# Editing a minibinder against a helix-turn-helix protein

The target is a putative DNA-binding helix-turn-helix protein from Rhodospirillales.

Target sequence: MTRDRDPDNLKAIGARLRAARLALGLTQKDLYEPLGVKAATWNHWESGKRLPDPLVMVKLKEMHGITIDWIYAGDASSLPFSLAKAVLQAAS

Starting binder: GKISSELDINVYIYKNGLEVIAAGNLIYDGKTYDVFGEILIKKKDVSKKDIEKAIKEAKKEALKEIRKKVNVKSLDFNEKISFHD

Folding the sequences together gives this model.
């Protein structure tokens, strides 16, 4: 429970969110604006300063196929194959 | 309560590029501005000069709307720059 709030874990979650965005070829604004998130909040998520809101991540999955298992757990096997390949390259 | 006015600047350095994000909630005259600036450069061997220029441009983009109303020097906010590679 407390280990999910470890700064290293938050950085890893943020990096996977950023990898997913980059794999889609999108800017931060391309995601935060349609999802109704403020720019500063999204920037905090990607930089690992705060945990991404799970309800927004569900919307992200519905819009783009980026799974909660990838974002929070790093499980690329849950992603469509072509997307899994791209996010693993962007996350390195 | 207390309101923190901060511009967070995140610099992401890649093998073949650079992404700089400047974002924050800045407060002026009791009004909150949700500011955002982003510079993406696709270039091999990104230099220190490239990074400094991208930071400057990302900040300029983020502040463009507030700049129409006030001298930016009169804004009371903090900058925090973080590097990621």
């Amino acid at each position: 429970m407390t280990r999910d709030r470890d700064p290293d874990n938050l950085k890893a979650i943020g990096a996977r969110l950023r990898a997913a965005r980059l794999a889609l070829g999108l800017t931060q604004k391309d995601l935060y604006e349609p999802l109704g998130v403020k720019a500063a909040t999204w920037n905090h998520w990607e930089s690992g300063k705060r945990l991404p809101d799970p309800l927004v991540m569900v919307k992200l999955k519905e819009m783009h196929g980026i799974t909660i298992d990838w974002i929070y757990a790093g499980d690329a096997s849950s992603l469509p194959f072509s997307l899994a390949k791209a996010v693993l390259q962007a996350a390195s | 309560g207390k309101i923190s006015s901060e511009l967070d600047i995140n610099v992401y350095i890649y093998k073949n590029g650079l992404e700089v994000i400047a974002a924050g909630n800045l407060i002026y005259d009791g009004k909150t501005y949700d500011v955002f600036g982003e510079i993406l450069i696709k270039k091999k061997d990104v230099s220190k000069k490239d990074i400094e220029k991208a930071i400057k441009e990302a900040k300029k983009e983020a502040l463009k709307e507030i700049r129409k109303k006030v001298n930016v020097k009169s804004l009371d906010f903090n900058e925090k720059i973080s590097f990621h590679d």

All structures and outcomes here are computed predictions, and real binding may differ.

## Beside target S47 and T27

Binder H84, on strand 4, rests against target S47. What is the predicted effect of H84->L on binding?

Neutral. L84 finds no lasting partner, and the binder shifts, losing hydrogen bonds to target N43 and H44 while gaining contacts at Q28 and K29. These changes may offset each other. The starting binder remains the working design.

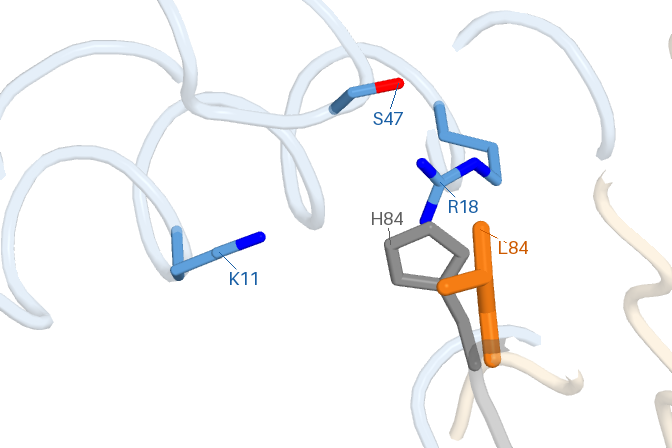
H84->L near target K11, R18 and S47, with the old side chain gray, the new one orange and target residues blue. Throughout, dashed lines are the polar contacts of just the one model drawn; a bond that most other predictions lack is treated as absent in the text.

Binder E38, on strand 3, forms a salt bridge with target R21 and touches T27. Is a gain, a loss or no change expected from E38->Q?

A gain, and Q38 joins the working design. It gives up the salt bridge, stays against target T27 and hydrogen-bonds to the Q28 backbone. A neutral amide may be easier to bury here than a carboxylate.

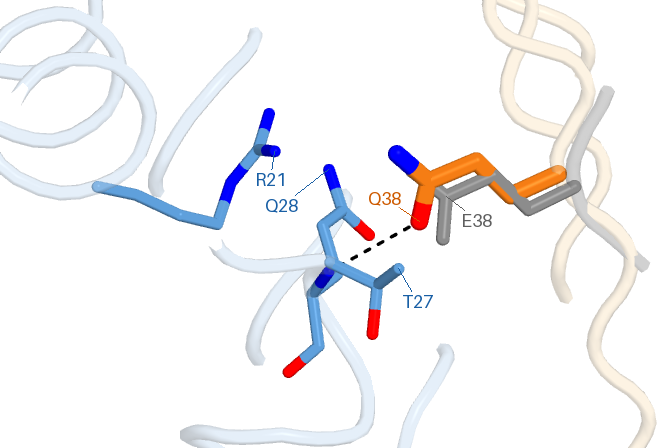
E38->Q beside target R21, T27 and Q28.

## Around target N43, R21 and L22

Binder N10 hydrogen-bonds to target N43, while binder K80 sits near the similarly charged target K49. True or false: N10->P with K80->L would boost predicted affinity.

False; it falls sharply. P10 touches target N43 without the hydrogen bond, and L80 has no steady contact. Proline may also distort strand 1, though the two edits cannot be separated.

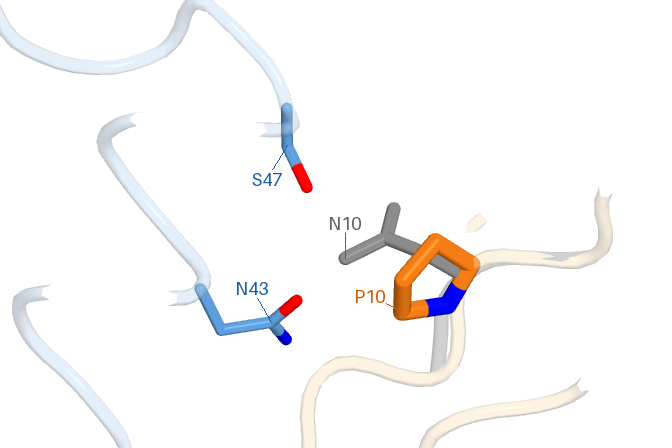
N10->P beside target N43 and S47.

On strand 2, binder E19 pairs with target R21, and binder I21 lies against target Q28 and N43. Does E19->Q with I21->F improve or worsen modelled binding?

It worsens it greatly. The mutant cannot be placed reliably, so its contacts are unknown. Lost charge pairing and crowding by the ring are both possible causes.

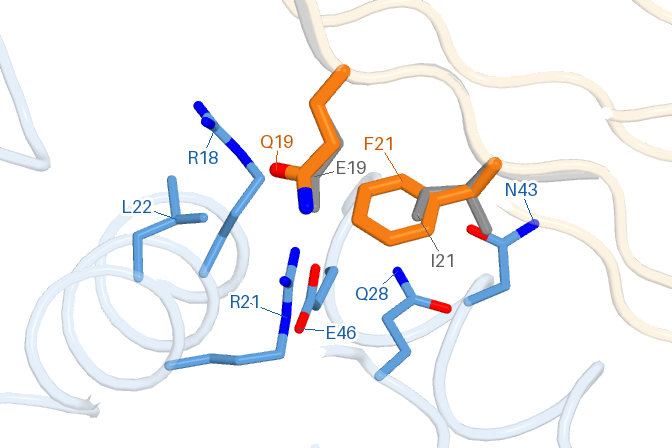
I21->F and E19->Q, overlaid on the earlier pose, near target R21, Q28 and N43.

E19->D shortens the binder's partner for target R21, and K80->R alters its positive side chain near target K49. Would you rate the pair positive, negative or null for predicted affinity?

Negative, most likely. D19 keeps the salt bridge and R80 still faces a like charge, so the contacts do not explain the loss.

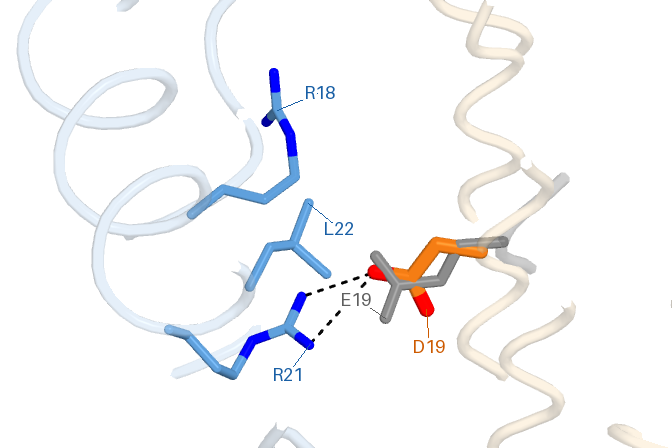
E19->D near target R18, R21 and L22.

Binder Y12, on strand 1, leans on target R18. Suppose you are considering ordering the Y12->D mutant: is it expected to bind better or worse than the working design?

Much worse. The binder adopts a different pose, with D12 pairing with target R21 and touching L22. The ring may have helped hold the original arrangement.

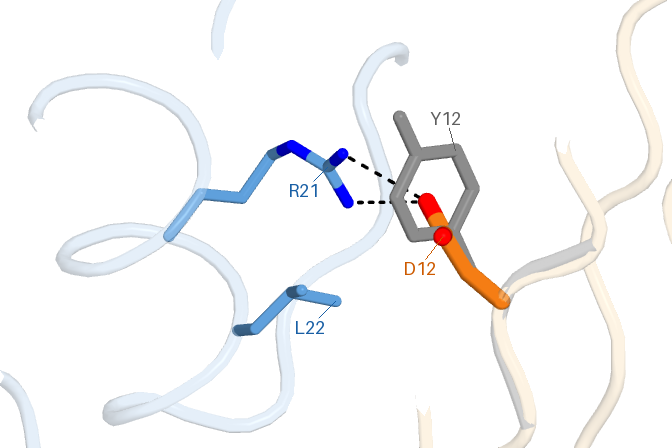
Y12->D near target R21 and L22, with the old binder overlaid on the new pose.

Neither binder I9, on strand 1, nor G17, on strand 2, has a steady target contact. How does I9->V with G17->K affect predicted binding?

Positively, and both edits are kept. V9 still has no partner, K17 only grazes target L22 and A90, and binder E19 now lies near the negative target E46. None of this clearly explains the gain.

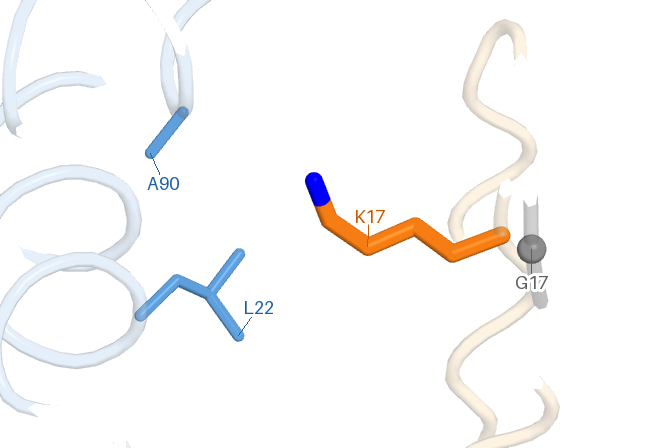
G17->K near target L22 and A90.

## Strand 3 and its neighbours

Binder E6 brushes target K49, while binder Q38 touches target T27 and bonds to the Q28 backbone. Is the prediction for E6->D with Q38->E a gain, a loss or no change?

A loss. D6 has no lasting contact, while E38 keeps both interactions and restores the salt bridge to target R21. This fits the earlier preference for glutamine, although D6 may contribute.

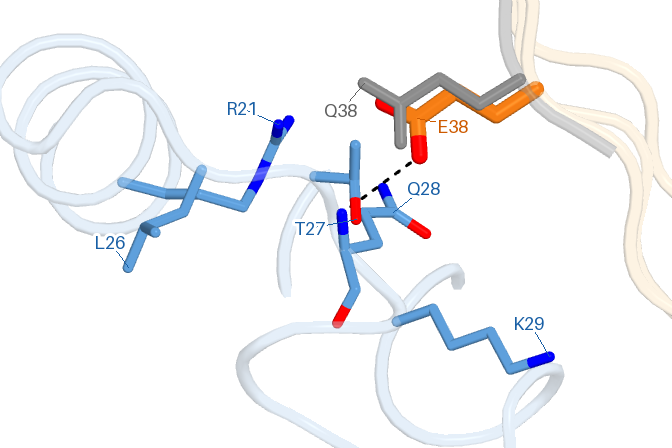
Q38->E among target R21, T27, Q28 and K29.

Binder E19 pairs with target R21, and binder D34 hydrogen-bonds to the backbone of target A39. True or false: E19->D with D34->W would raise computed affinity.

False; it drops steeply, and no dependable pose emerges. Tryptophan may be too bulky to replace a small backbone-binding group, but D19 also appeared in an earlier losing mutant.

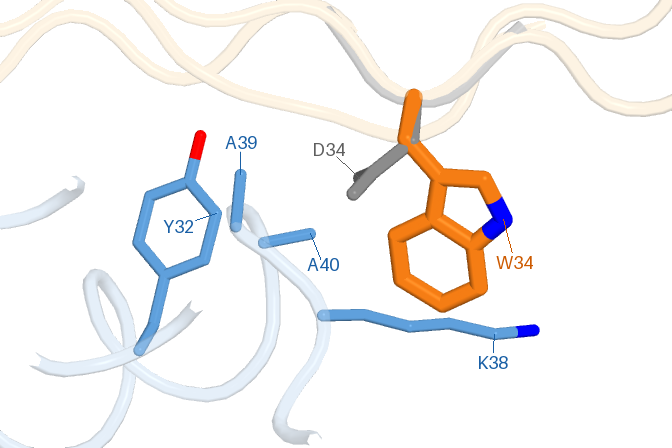
D34->W, overlaid on the earlier pose, near target Y32, K38, A39 and A40.

Binder F36 nestles among target Q28, K29, Y32 and A39, and binder H84 touches target S47. Does F36->H with H84->F improve or worsen predicted binding?

It improves it, and both edits enter the working design. H36 leaves target K29 but keeps the other contacts and adds a hydrogen bond to Q28, while F84 still meets target S47. Binder D34 gains a bond to the target A40 backbone, although binder D8 loses its backbone bond to target N43 and binder A23 leaves target A39. A polar ring plausibly suits position 36, but neither edit is tested alone.

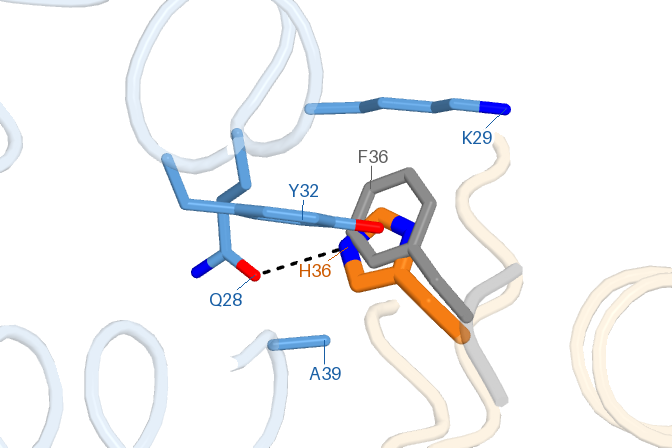
F36->H among target Q28, K29, Y32 and A39.

## Facing target R18 and T27

Y12->Q replaces the binder's ring against target R18 with a flexible amide. Is that positive, negative or null for modelled affinity?

Negative, most likely. Q12 still touches target R18 and even hydrogen-bonds to it. A broad aromatic face probably suits this arginine better than the extra bond does.

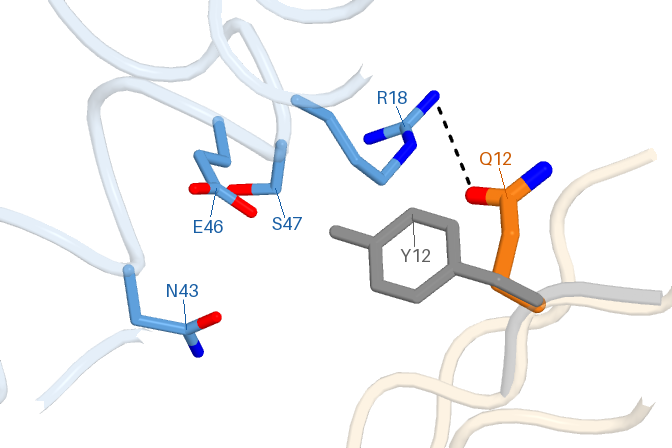
Y12->Q near target R18, N43, E46 and S47.

Binder Q38 engages target T27 and the Q28 backbone, and binder K80 lies near target K49. Before ordering Q38->Y with K80->Q, should you expect better or worse binding than the working design's?

Far worse, by prediction. Y38 touches target T27 without the backbone bond, binder H36 stops packing against target Q28, and Q80 skims target K49. Disruption around Q28 may outweigh any relief of repulsion.

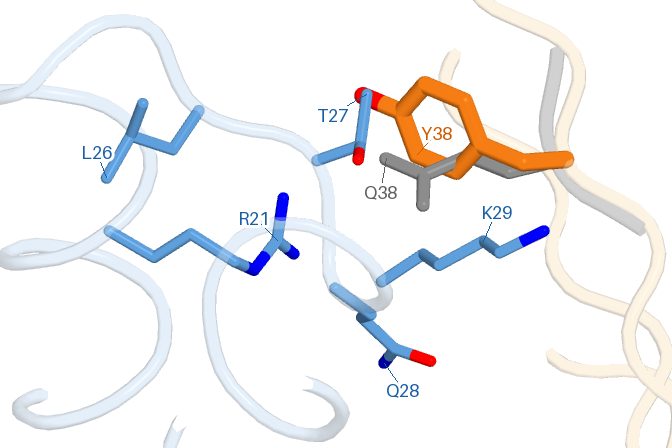
Q38->Y among target R21, T27, Q28 and K29.

## At target H44, K49 and R21

Binder D8 hydrogen-bonds to target H44 and forms a salt bridge with K49; binder E19 pairs with target R21. True or false: D8->F with E19->S would strengthen predicted binding.

False; it weakens greatly, and the binder's placement is uncertain. Removing both acids probably costs it two anchors on a positive surface.

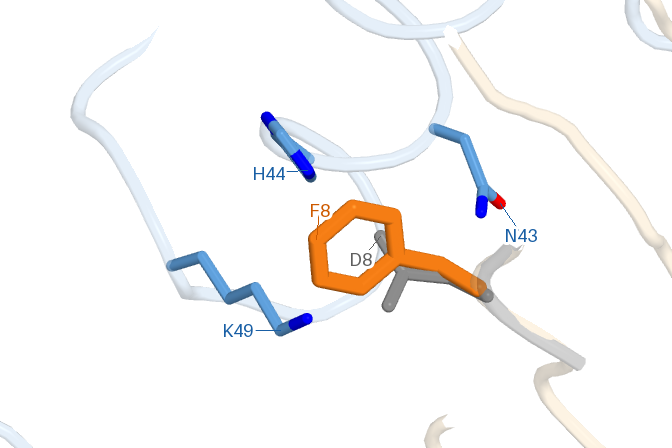
D8->F, overlaid on the earlier pose, near target N43, H44 and K49.

D8->P with E19->Y replaces the same binder partners of target H44, K49 and R21. Does computed binding improve or worsen?

It worsens severely, again without a trustworthy pose. Neither replacement can form a salt bridge, and proline may additionally disturb the strand.

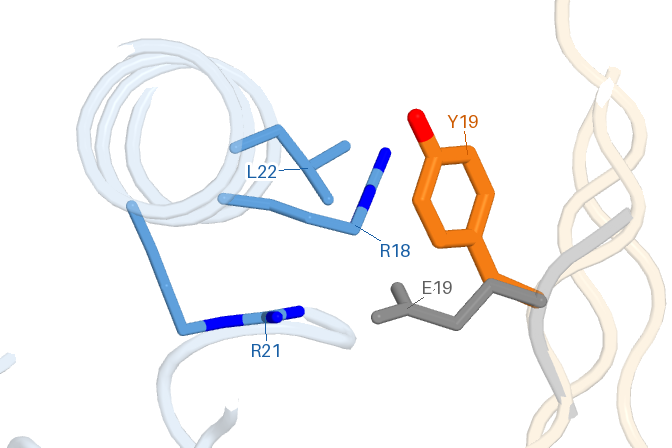
E19->Y, overlaid on the earlier pose, near target R18, R21 and L22.

Binder D8 engages target H44 and K49, and binder I21 contacts target Q28 and N43. How would you rate D8->Y with I21->Y for predicted affinity: positive, negative or null?

Strongly negative, most likely. Y8 lies against target H44 and makes a backbone bond to N43. Y21 bonds to target R21 and touches it and Q28. The salt bridge to target K49 disappears, as does binder D34's bond to target A40, and the new contacts apparently cannot compensate.

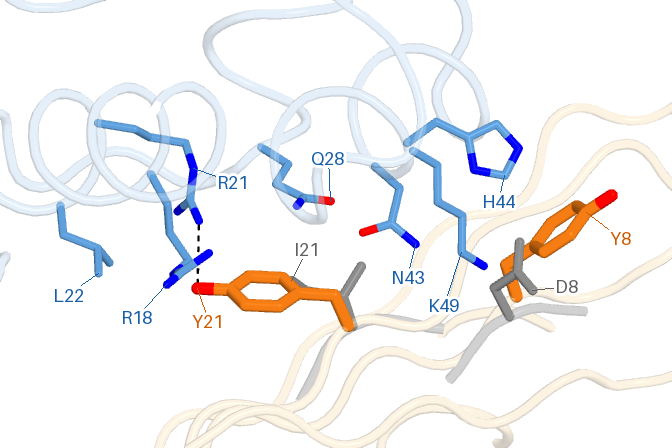
I21->Y and D8->Y near target R21, Q28, N43, H44 and K49.

## Against target S47, Q28 and R18

Binder F84 rests on target S47. If you ordered the F84->N mutant, would you expect better or worse binding than the working design's?

Neither; predicted binding is about the same, and F84 stays. N84 has no steady partner, while binder Y12 gains a hydrogen bond to target R18. As with leucine at position 84, losing the S47 contact seems tolerable.

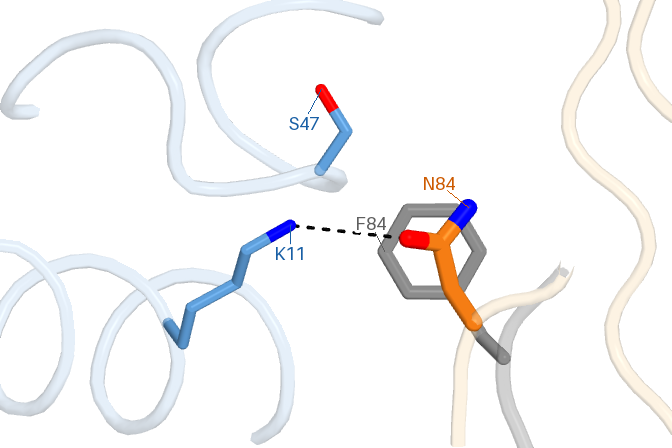
F84->N near target K11 and S47.

Binder K17 grazes target L22, and binder H36 bonds to target Q28 while touching Y32 and A39. Does K17->M with H36->M give a modelled gain, a loss or no change?

A large loss. M17 still grazes target L22, and M36 keeps the packing but loses the hydrogen bond. The missing bond or ring could matter, as could the lost charge at position 17.

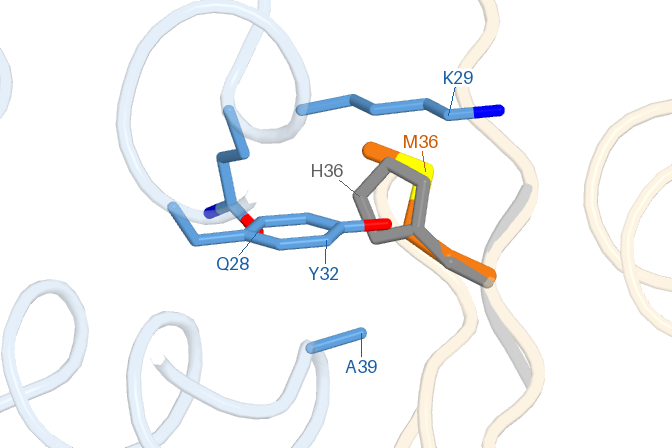
H36->M among target Q28, K29, Y32 and A39.

Binder Y12 lies against target R18, and binder F84 against target S47. True or false: Y12->F with F84->V would increase predicted affinity.

False; it goes down. Both contacts persist, but binder D34 loses its bond to target A40 while binder A23 regains target A39. Because position 84 tolerates other edits, the missing tyrosine hydroxyl is a plausible but unproven cause.

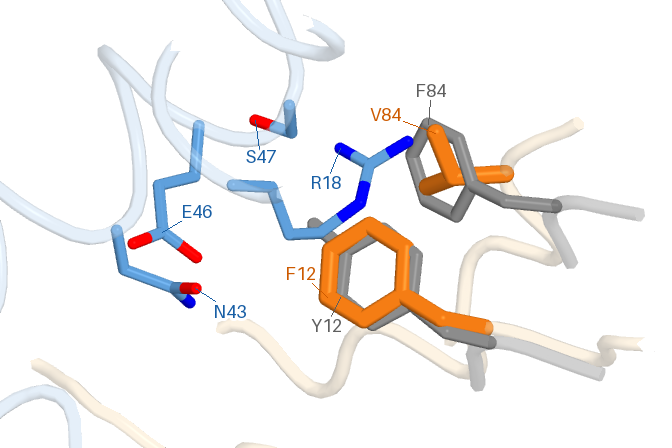
Y12->F and F84->V near target R18, N43, E46 and S47.

## The whole interface

The best design carries I9->V, G17->K, F36->H, E38->Q and H84->F, and is predicted to bind far better than the starting binder.

Final sequence: GKISSELDVNVYIYKNKLEVIAAGNLIYDGKTYDVHGQILIKKKDVSKKDIEKAIKEAKKEALKEIRKKVNVKSLDFNEKISFFD

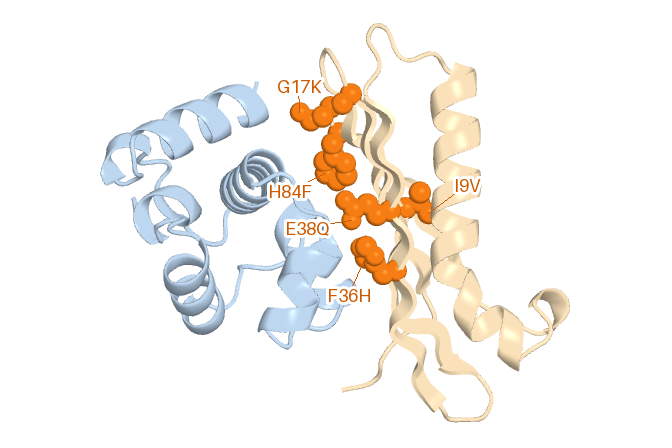
The final complex, with the target pale blue, the binder pale orange and side chains that differ from the start as orange spheres.

The predictions favor acids facing the target's positive residues: binder D8 at target K49 and H44, and binder E19 at target R21. They favor tyrosine at binder position 12, against target R18, and neutral glutamine at 38, beside the target Q28 backbone. The best design also has a polar ring at 36 for target Q28, N10 and I21 against target N43, and a small acid at 34 for the backbone of target A39 and A40. Except at 12 and 38, these preferences rest on paired edits alone. Binder position 84 appears permissive.

The predictions argue against prolines in strand 1, aromatic replacements at binder positions 8, 19, 21, 34 or 38, and giving up the Y12 ring for an extra polar contact.